We start with an 89-residue minibinder that lays its third helix against a bacterial Cu(I)-responsive/Hg(II)-responsive transcriptional regulator, with loops touching the target as well.

The target's sequence is: MESFSIGHVARRTGIGVETIRFYERKGLLSEPTRSASGYRQYTEETVRQIRFIKRAQRLGFSLKEIRELLALRVERQTDCLQVKERAEAKIAAVEQKIIELQRMRQALLQVTALCQGQNLNSRCPLLDALDQTAEMEET

The starting binder's sequence is: MTARENYEEIVKTAKRSLRILRALIVNQEAFKKNIKRLLRLIRDYDFAPDKQEVKQQLKDDAFEIQLEPPEPAAEAAKVIIRRARKELA

On binder helix 3, Asp60, Phe63, Glu64 and Leu67 gather around the target's Phe22, bordered by salt bridges to target Glu18, Arg25 and Lys26. Just beyond that helix, binder Glu68 and Pro69 meet the target's stretch from Gly60 to Leu63, while binder Leu24 and Ile25 rest on target Leu101 and Met104. Every structure and outcome here reflects a computer's prediction, and none comes from an experiment.

Our first step, D60Y+E64I, is predicted to be severely damaging. The two original acids on helix 3 flank target Phe22 and pair with target Arg25 and Lys26, respectively. With both replaced, the binder cannot be placed reliably. Lost charge pairing is a plausible cause, though we cannot divide the blame between the swaps.

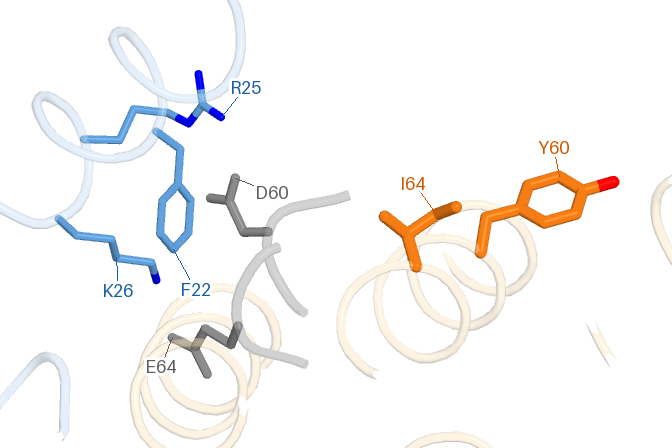
D60Y+E64I overlaid on the earlier pose, with old side chains in gray, new ones in orange, and target Phe22, Arg25 and Lys26 in blue. These views use one predicted model apiece and draw its polar contacts as dashes; the description keeps to bonds found in a majority of the models.

Next, I25V+Q56Y comes out far behind the starting design in the prediction. Valine shortens a loop side chain that leans on target Leu101 and Met104, while tyrosine adds a ring where helix 3 only grazes target Arg25. Either could explain why no convincing complex emerges.

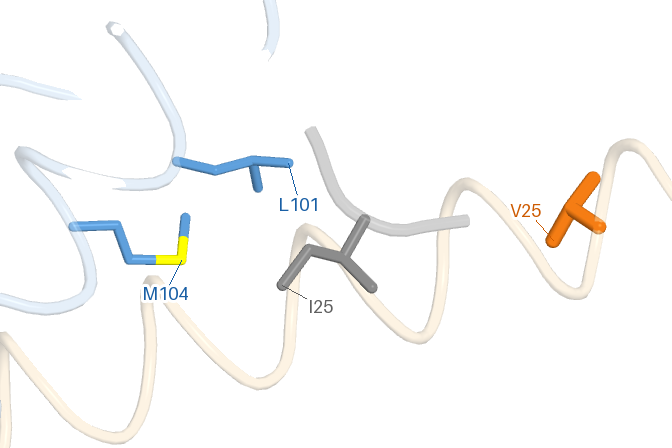
I25V overlaid on the earlier pose, beside target Leu101 and Met104.

L24H+E68L is expected to hurt badly. Histidine brings polarity to a loop contact with target Glu100, Leu101 and Met104. Leucine's side chain cannot make the hydrogen bond from binder Glu68 to the backbone of target Leu63. The binder's position becomes uncertain, so we have no new contacts to read.

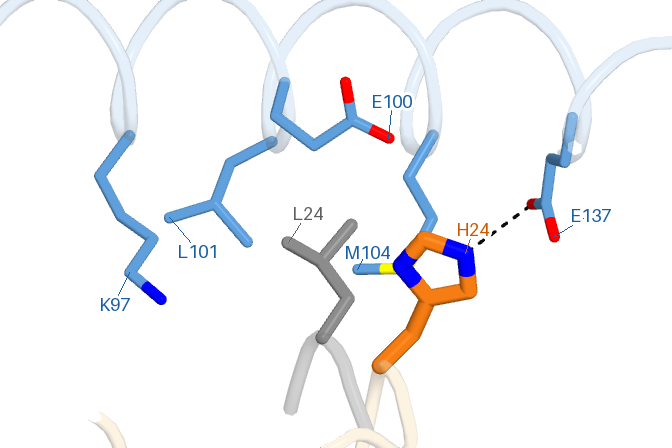
L24H with target Lys97, Glu100, Leu101, Met104 and Glu137.

P69L gives a much poorer predicted binder. The loop proline nestles against target Gly60, Phe61 and Ser62, and with leucine there is no dependable pose. Proline restricts the backbone, so it may be holding this loop in shape.

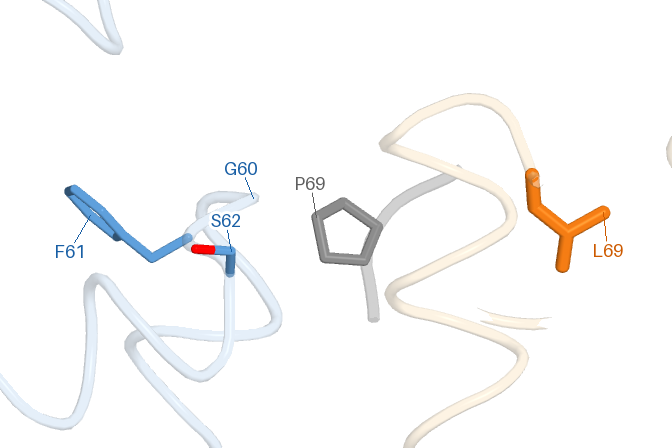
P69L superimposed on the earlier pose, next to target Gly60, Phe61 and Ser62.

Now E68M, which is predicted to be highly damaging. Binder Glu68 lies against target Ser62 and Leu63. Methionine has similar reach, yet the binder finds no clear seat, which suggests that the hydrogen bond to the target backbone matters more than filling the space.

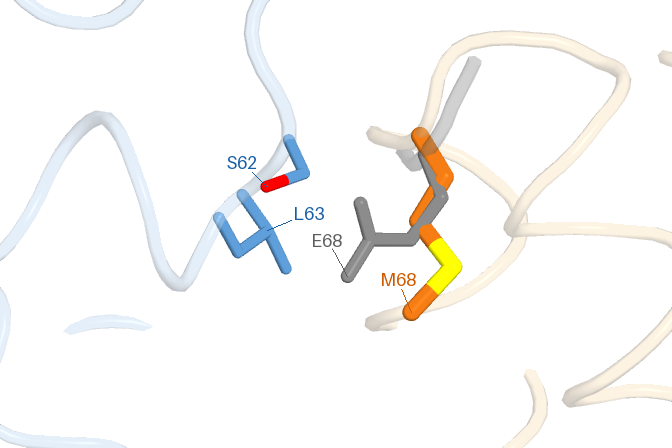
E68M laid onto the earlier pose, with target Ser62 and Leu63.

E64H is predicted to be tolerated, with essentially no change. Histidine keeps the helix 3 contact with target Phe22 but gives up the salt bridge to target Lys26. Binder Asp60 picks up that lysine, perhaps compensating. The starting design remains the running best.

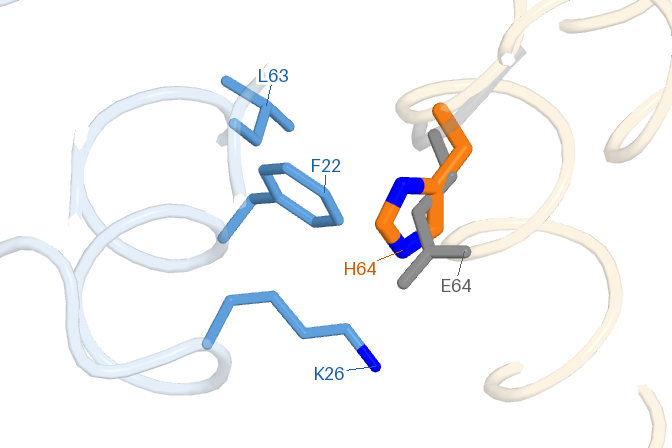
E64H beside target Phe22, Lys26 and Leu63.

One position earlier, F63H comes out behind in the prediction. Phenylalanine touches target Glu18 and Phe22, whereas histidine keeps only Phe22, and binder Arg43 loses its salt bridge to Glu18 too. The larger, nonpolar ring probably fills this site better.

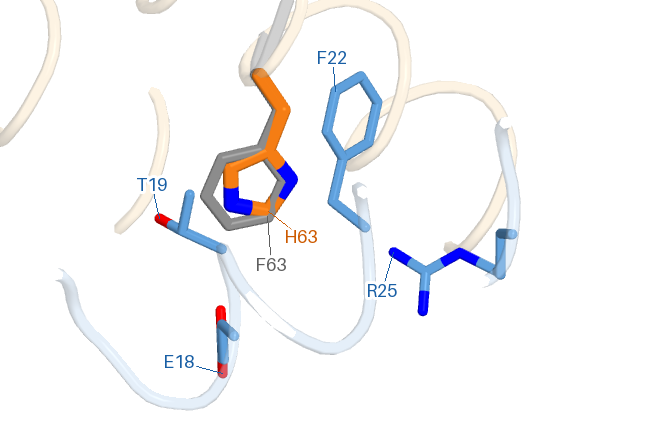
F63H among target Glu18, Thr19, Phe22 and Arg25.

P69D is expected to hurt greatly. A charged, more flexible residue replaces the ring facing target Gly60, Phe61 and Ser62, and no trustworthy arrangement results. Burying a charge may be costly, but losing proline is what this swap shares with the leucine one.

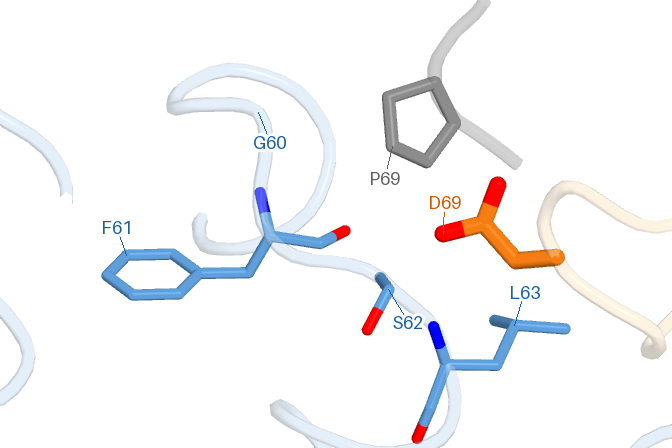
P69D overlaid on the earlier pose, near target Gly60, Phe61, Ser62 and Leu63.

With P69S, we get a far poorer predicted binder, again without a settled pose against that target loop. Serine is small and neutral, so bulk and charge cannot account for all three results. Proline's own shape and rigidity are the likelier requirement.

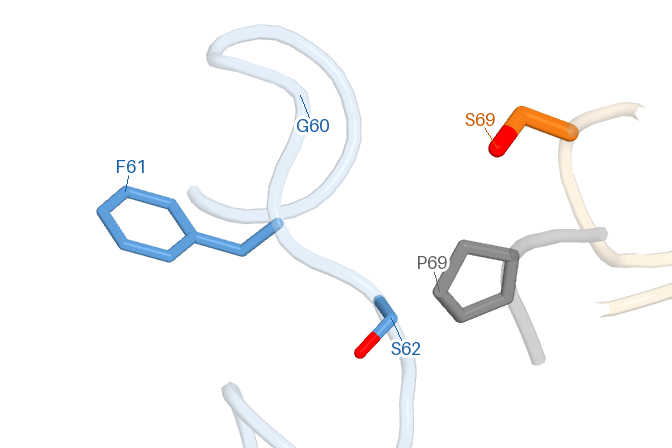
P69S with target Gly60, Phe61 and Ser62.

K59M is predicted to be advantageous and becomes the running best. On helix 3, lysine forms a salt bridge with target Glu18, while methionine makes no lasting contact with the target. The contacts do not explain the gain, though the bridge may be dispensable because binder Arg43 also pairs with Glu18.

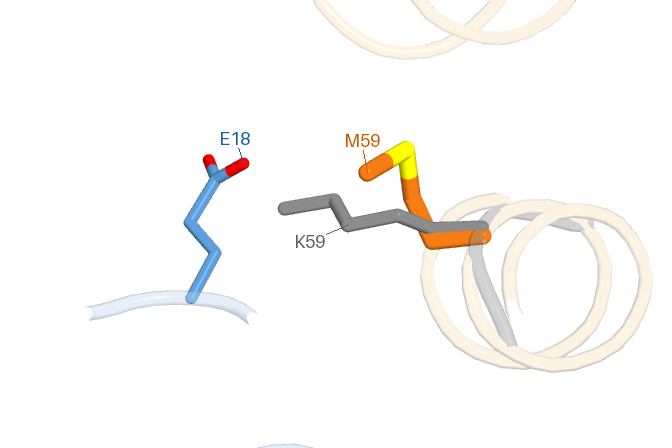
K59M and target Glu18.

Added to that design, D60P comes out far behind in the prediction. Aspartate touches target Phe22 and pairs with target Arg25, but the proline variant cannot be positioned with any certainty. Proline removes the charge and tends to break helices, and either could be responsible.

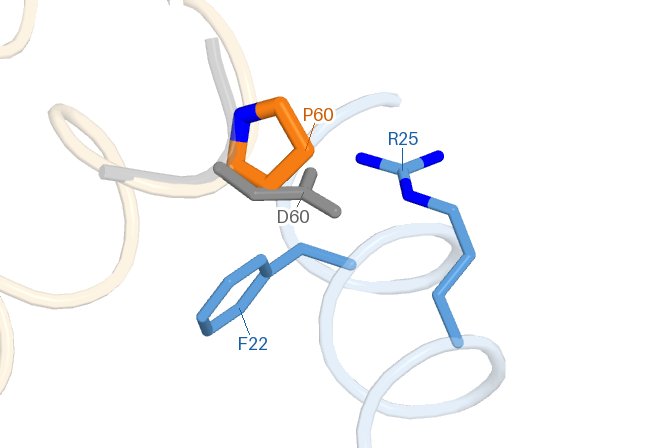
D60P superimposed on the earlier pose, beside target Phe22 and Arg25.

E68N is expected to help, and it joins K59M in the running best. Asparagine lets go of target Ser62 but still touches target Leu63 and hydrogen-bonds to its backbone. Meanwhile, target Lys26 loses its salt bridge to binder Glu64 and rests against binder Asp60. Set beside the methionine result, this suggests that position 68 needs a hydrogen-bonding group and can do without a charge.

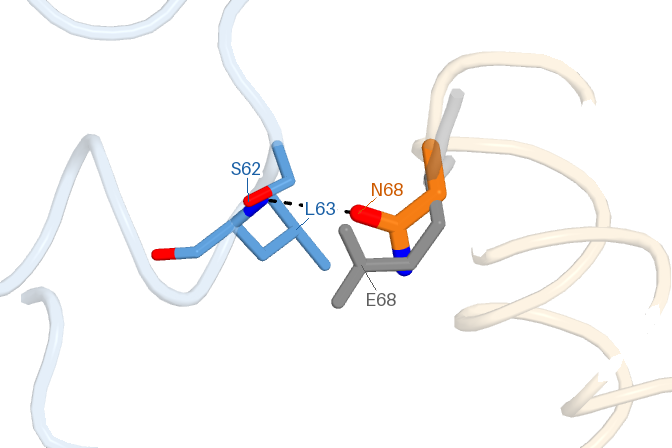
E68N next to target Ser62 and Leu63.

Q56I+E71D is predicted to be very damaging. In the running best, binder Gln56 leans on target Arg25, while Glu71, on binder helix 4, has no persistent target partner. The variant has no reliable pose. Branched isoleucine may suit the arginine poorly, but an indirect effect of the aspartate is also possible.

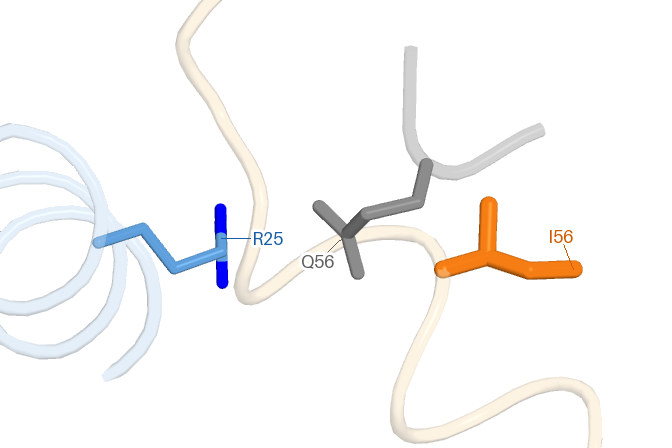
Q56I laid onto the earlier pose, with target Arg25.

E64D yields a poorer predicted binder. The shorter acid still touches target Phe22 and restores the salt bridge to target Lys26, but binder Asp60 loses its contact with that lysine. That loss, or aspartate's weaker preference for helices, may outweigh the recovered charge pair.

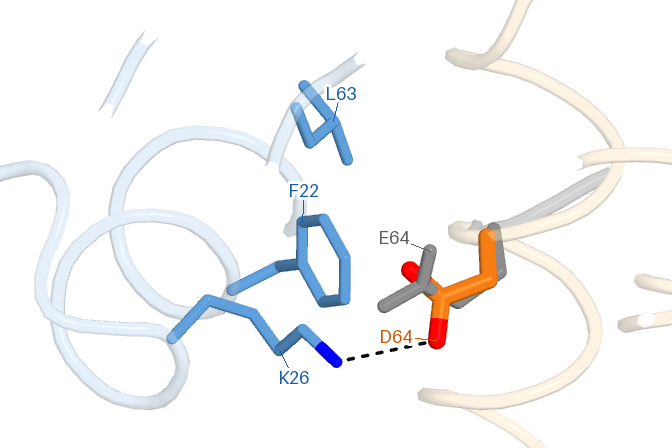
E64D with target Phe22, Lys26 and Leu63.

Over on binder helix 2, R40S is predicted to be tolerated, coming out about level. Neither arginine nor serine keeps a contact with the target, which probably explains why the lost charge and length matter so little. The running best keeps Arg40.

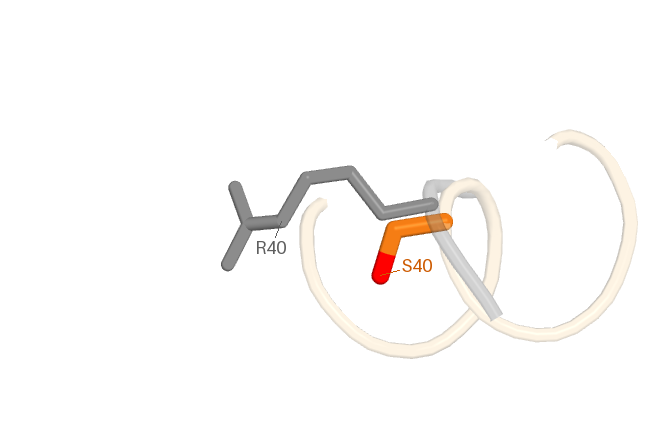
R40S, with no target residue near enough to be drawn.

E64D+L67V lands far behind the running best in the prediction. Aspartate makes the same trade at target Lys26 as it does alone. On helix 3, valine keeps the backbone hydrogen bond to target Gln57 and the contact with target Leu63, but no longer reaches target Phe22 or Tyr23. Binder Asn68 also stops packing against Leu63. Since E64D alone costs less, the shorter side chain at 67 probably adds to the harm.

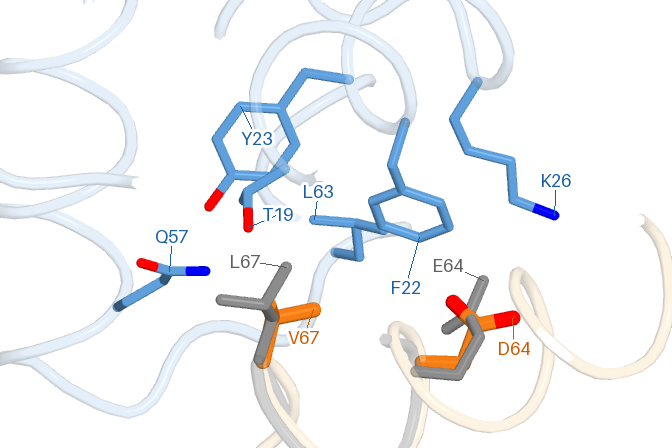
E64D+L67V among target Thr19, Phe22, Tyr23, Lys26, Gln57 and Leu63.

A23S+L24P comes out ahead in the prediction, and both swaps enter the running best. In this binder loop, neither alanine nor serine at 23 holds on to the target. Leucine at 24 touches target Lys97, Glu100, Leu101 and Met104, whereas proline keeps only Met104, so the contacts do not account for the gain. Proline may stiffen the loop, but we cannot credit either swap alone.

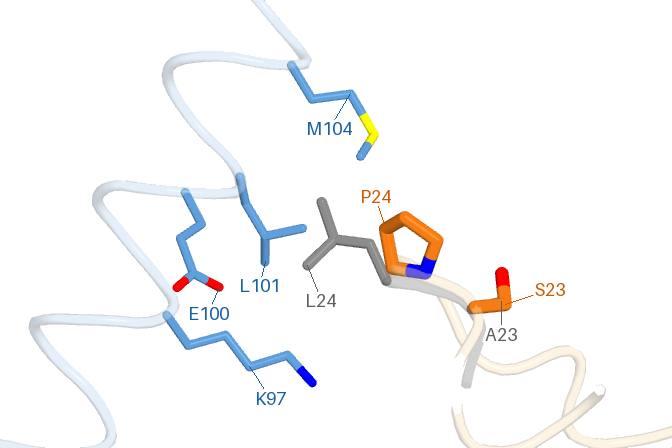
A23S+L24P beside target Lys97, Glu100, Leu101 and Met104.

The best design overall therefore carries A23S+L24P+K59M+E68N. It is a far better predicted binder than the starting design, and its interface is modelled with confidence.

Its sequence is: MTARENYEEIVKTAKRSLRILRSPIVNQEAFKKNIKRLLRLIRDYDFAPDKQEVKQQLMDDAFEIQLNPPEPAAEAAKVIIRRARKELA

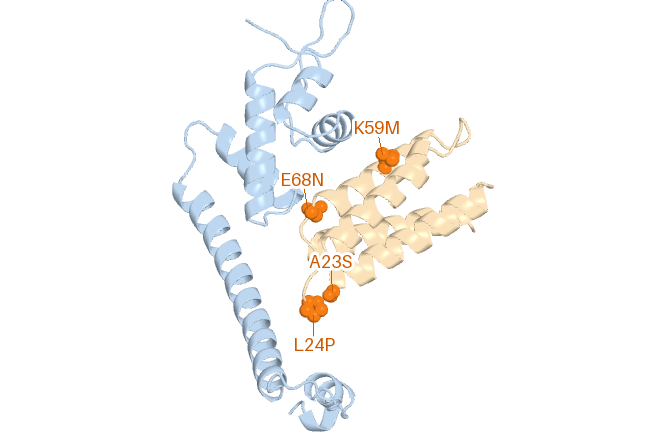
The whole final complex, with the target in pale blue, the binder in pale orange, and side chains that differ from the start as orange spheres.

So what does this target want from a binder? The predictions favor a helix that surrounds target Phe22, with a large nonpolar ring at binder position 63, leucine's reach at 67, and aspartate at 60 to pair with target Arg25. At binder position 64, glutamate or histidine serves, while aspartate falls behind despite its salt bridge. In the following loop, they favor proline at 69 and a side chain at 68 that can hydrogen-bond to the backbone of target Leu63, with asparagine the best of those tried.

Around the edges, binder Arg43 pairs with target Glu18, and the predictions prefer methionine to lysine at binder position 59, along with the Ser23 and Pro24 pair near target Met104. Binder Ile25 and Gln56 are prudent to keep, though neither is tested alone. To stay with what the predictions favor, avoid proline at binder position 60, smaller side chains at 63 or 67, a purely nonpolar residue at 68, and giving up Pro69.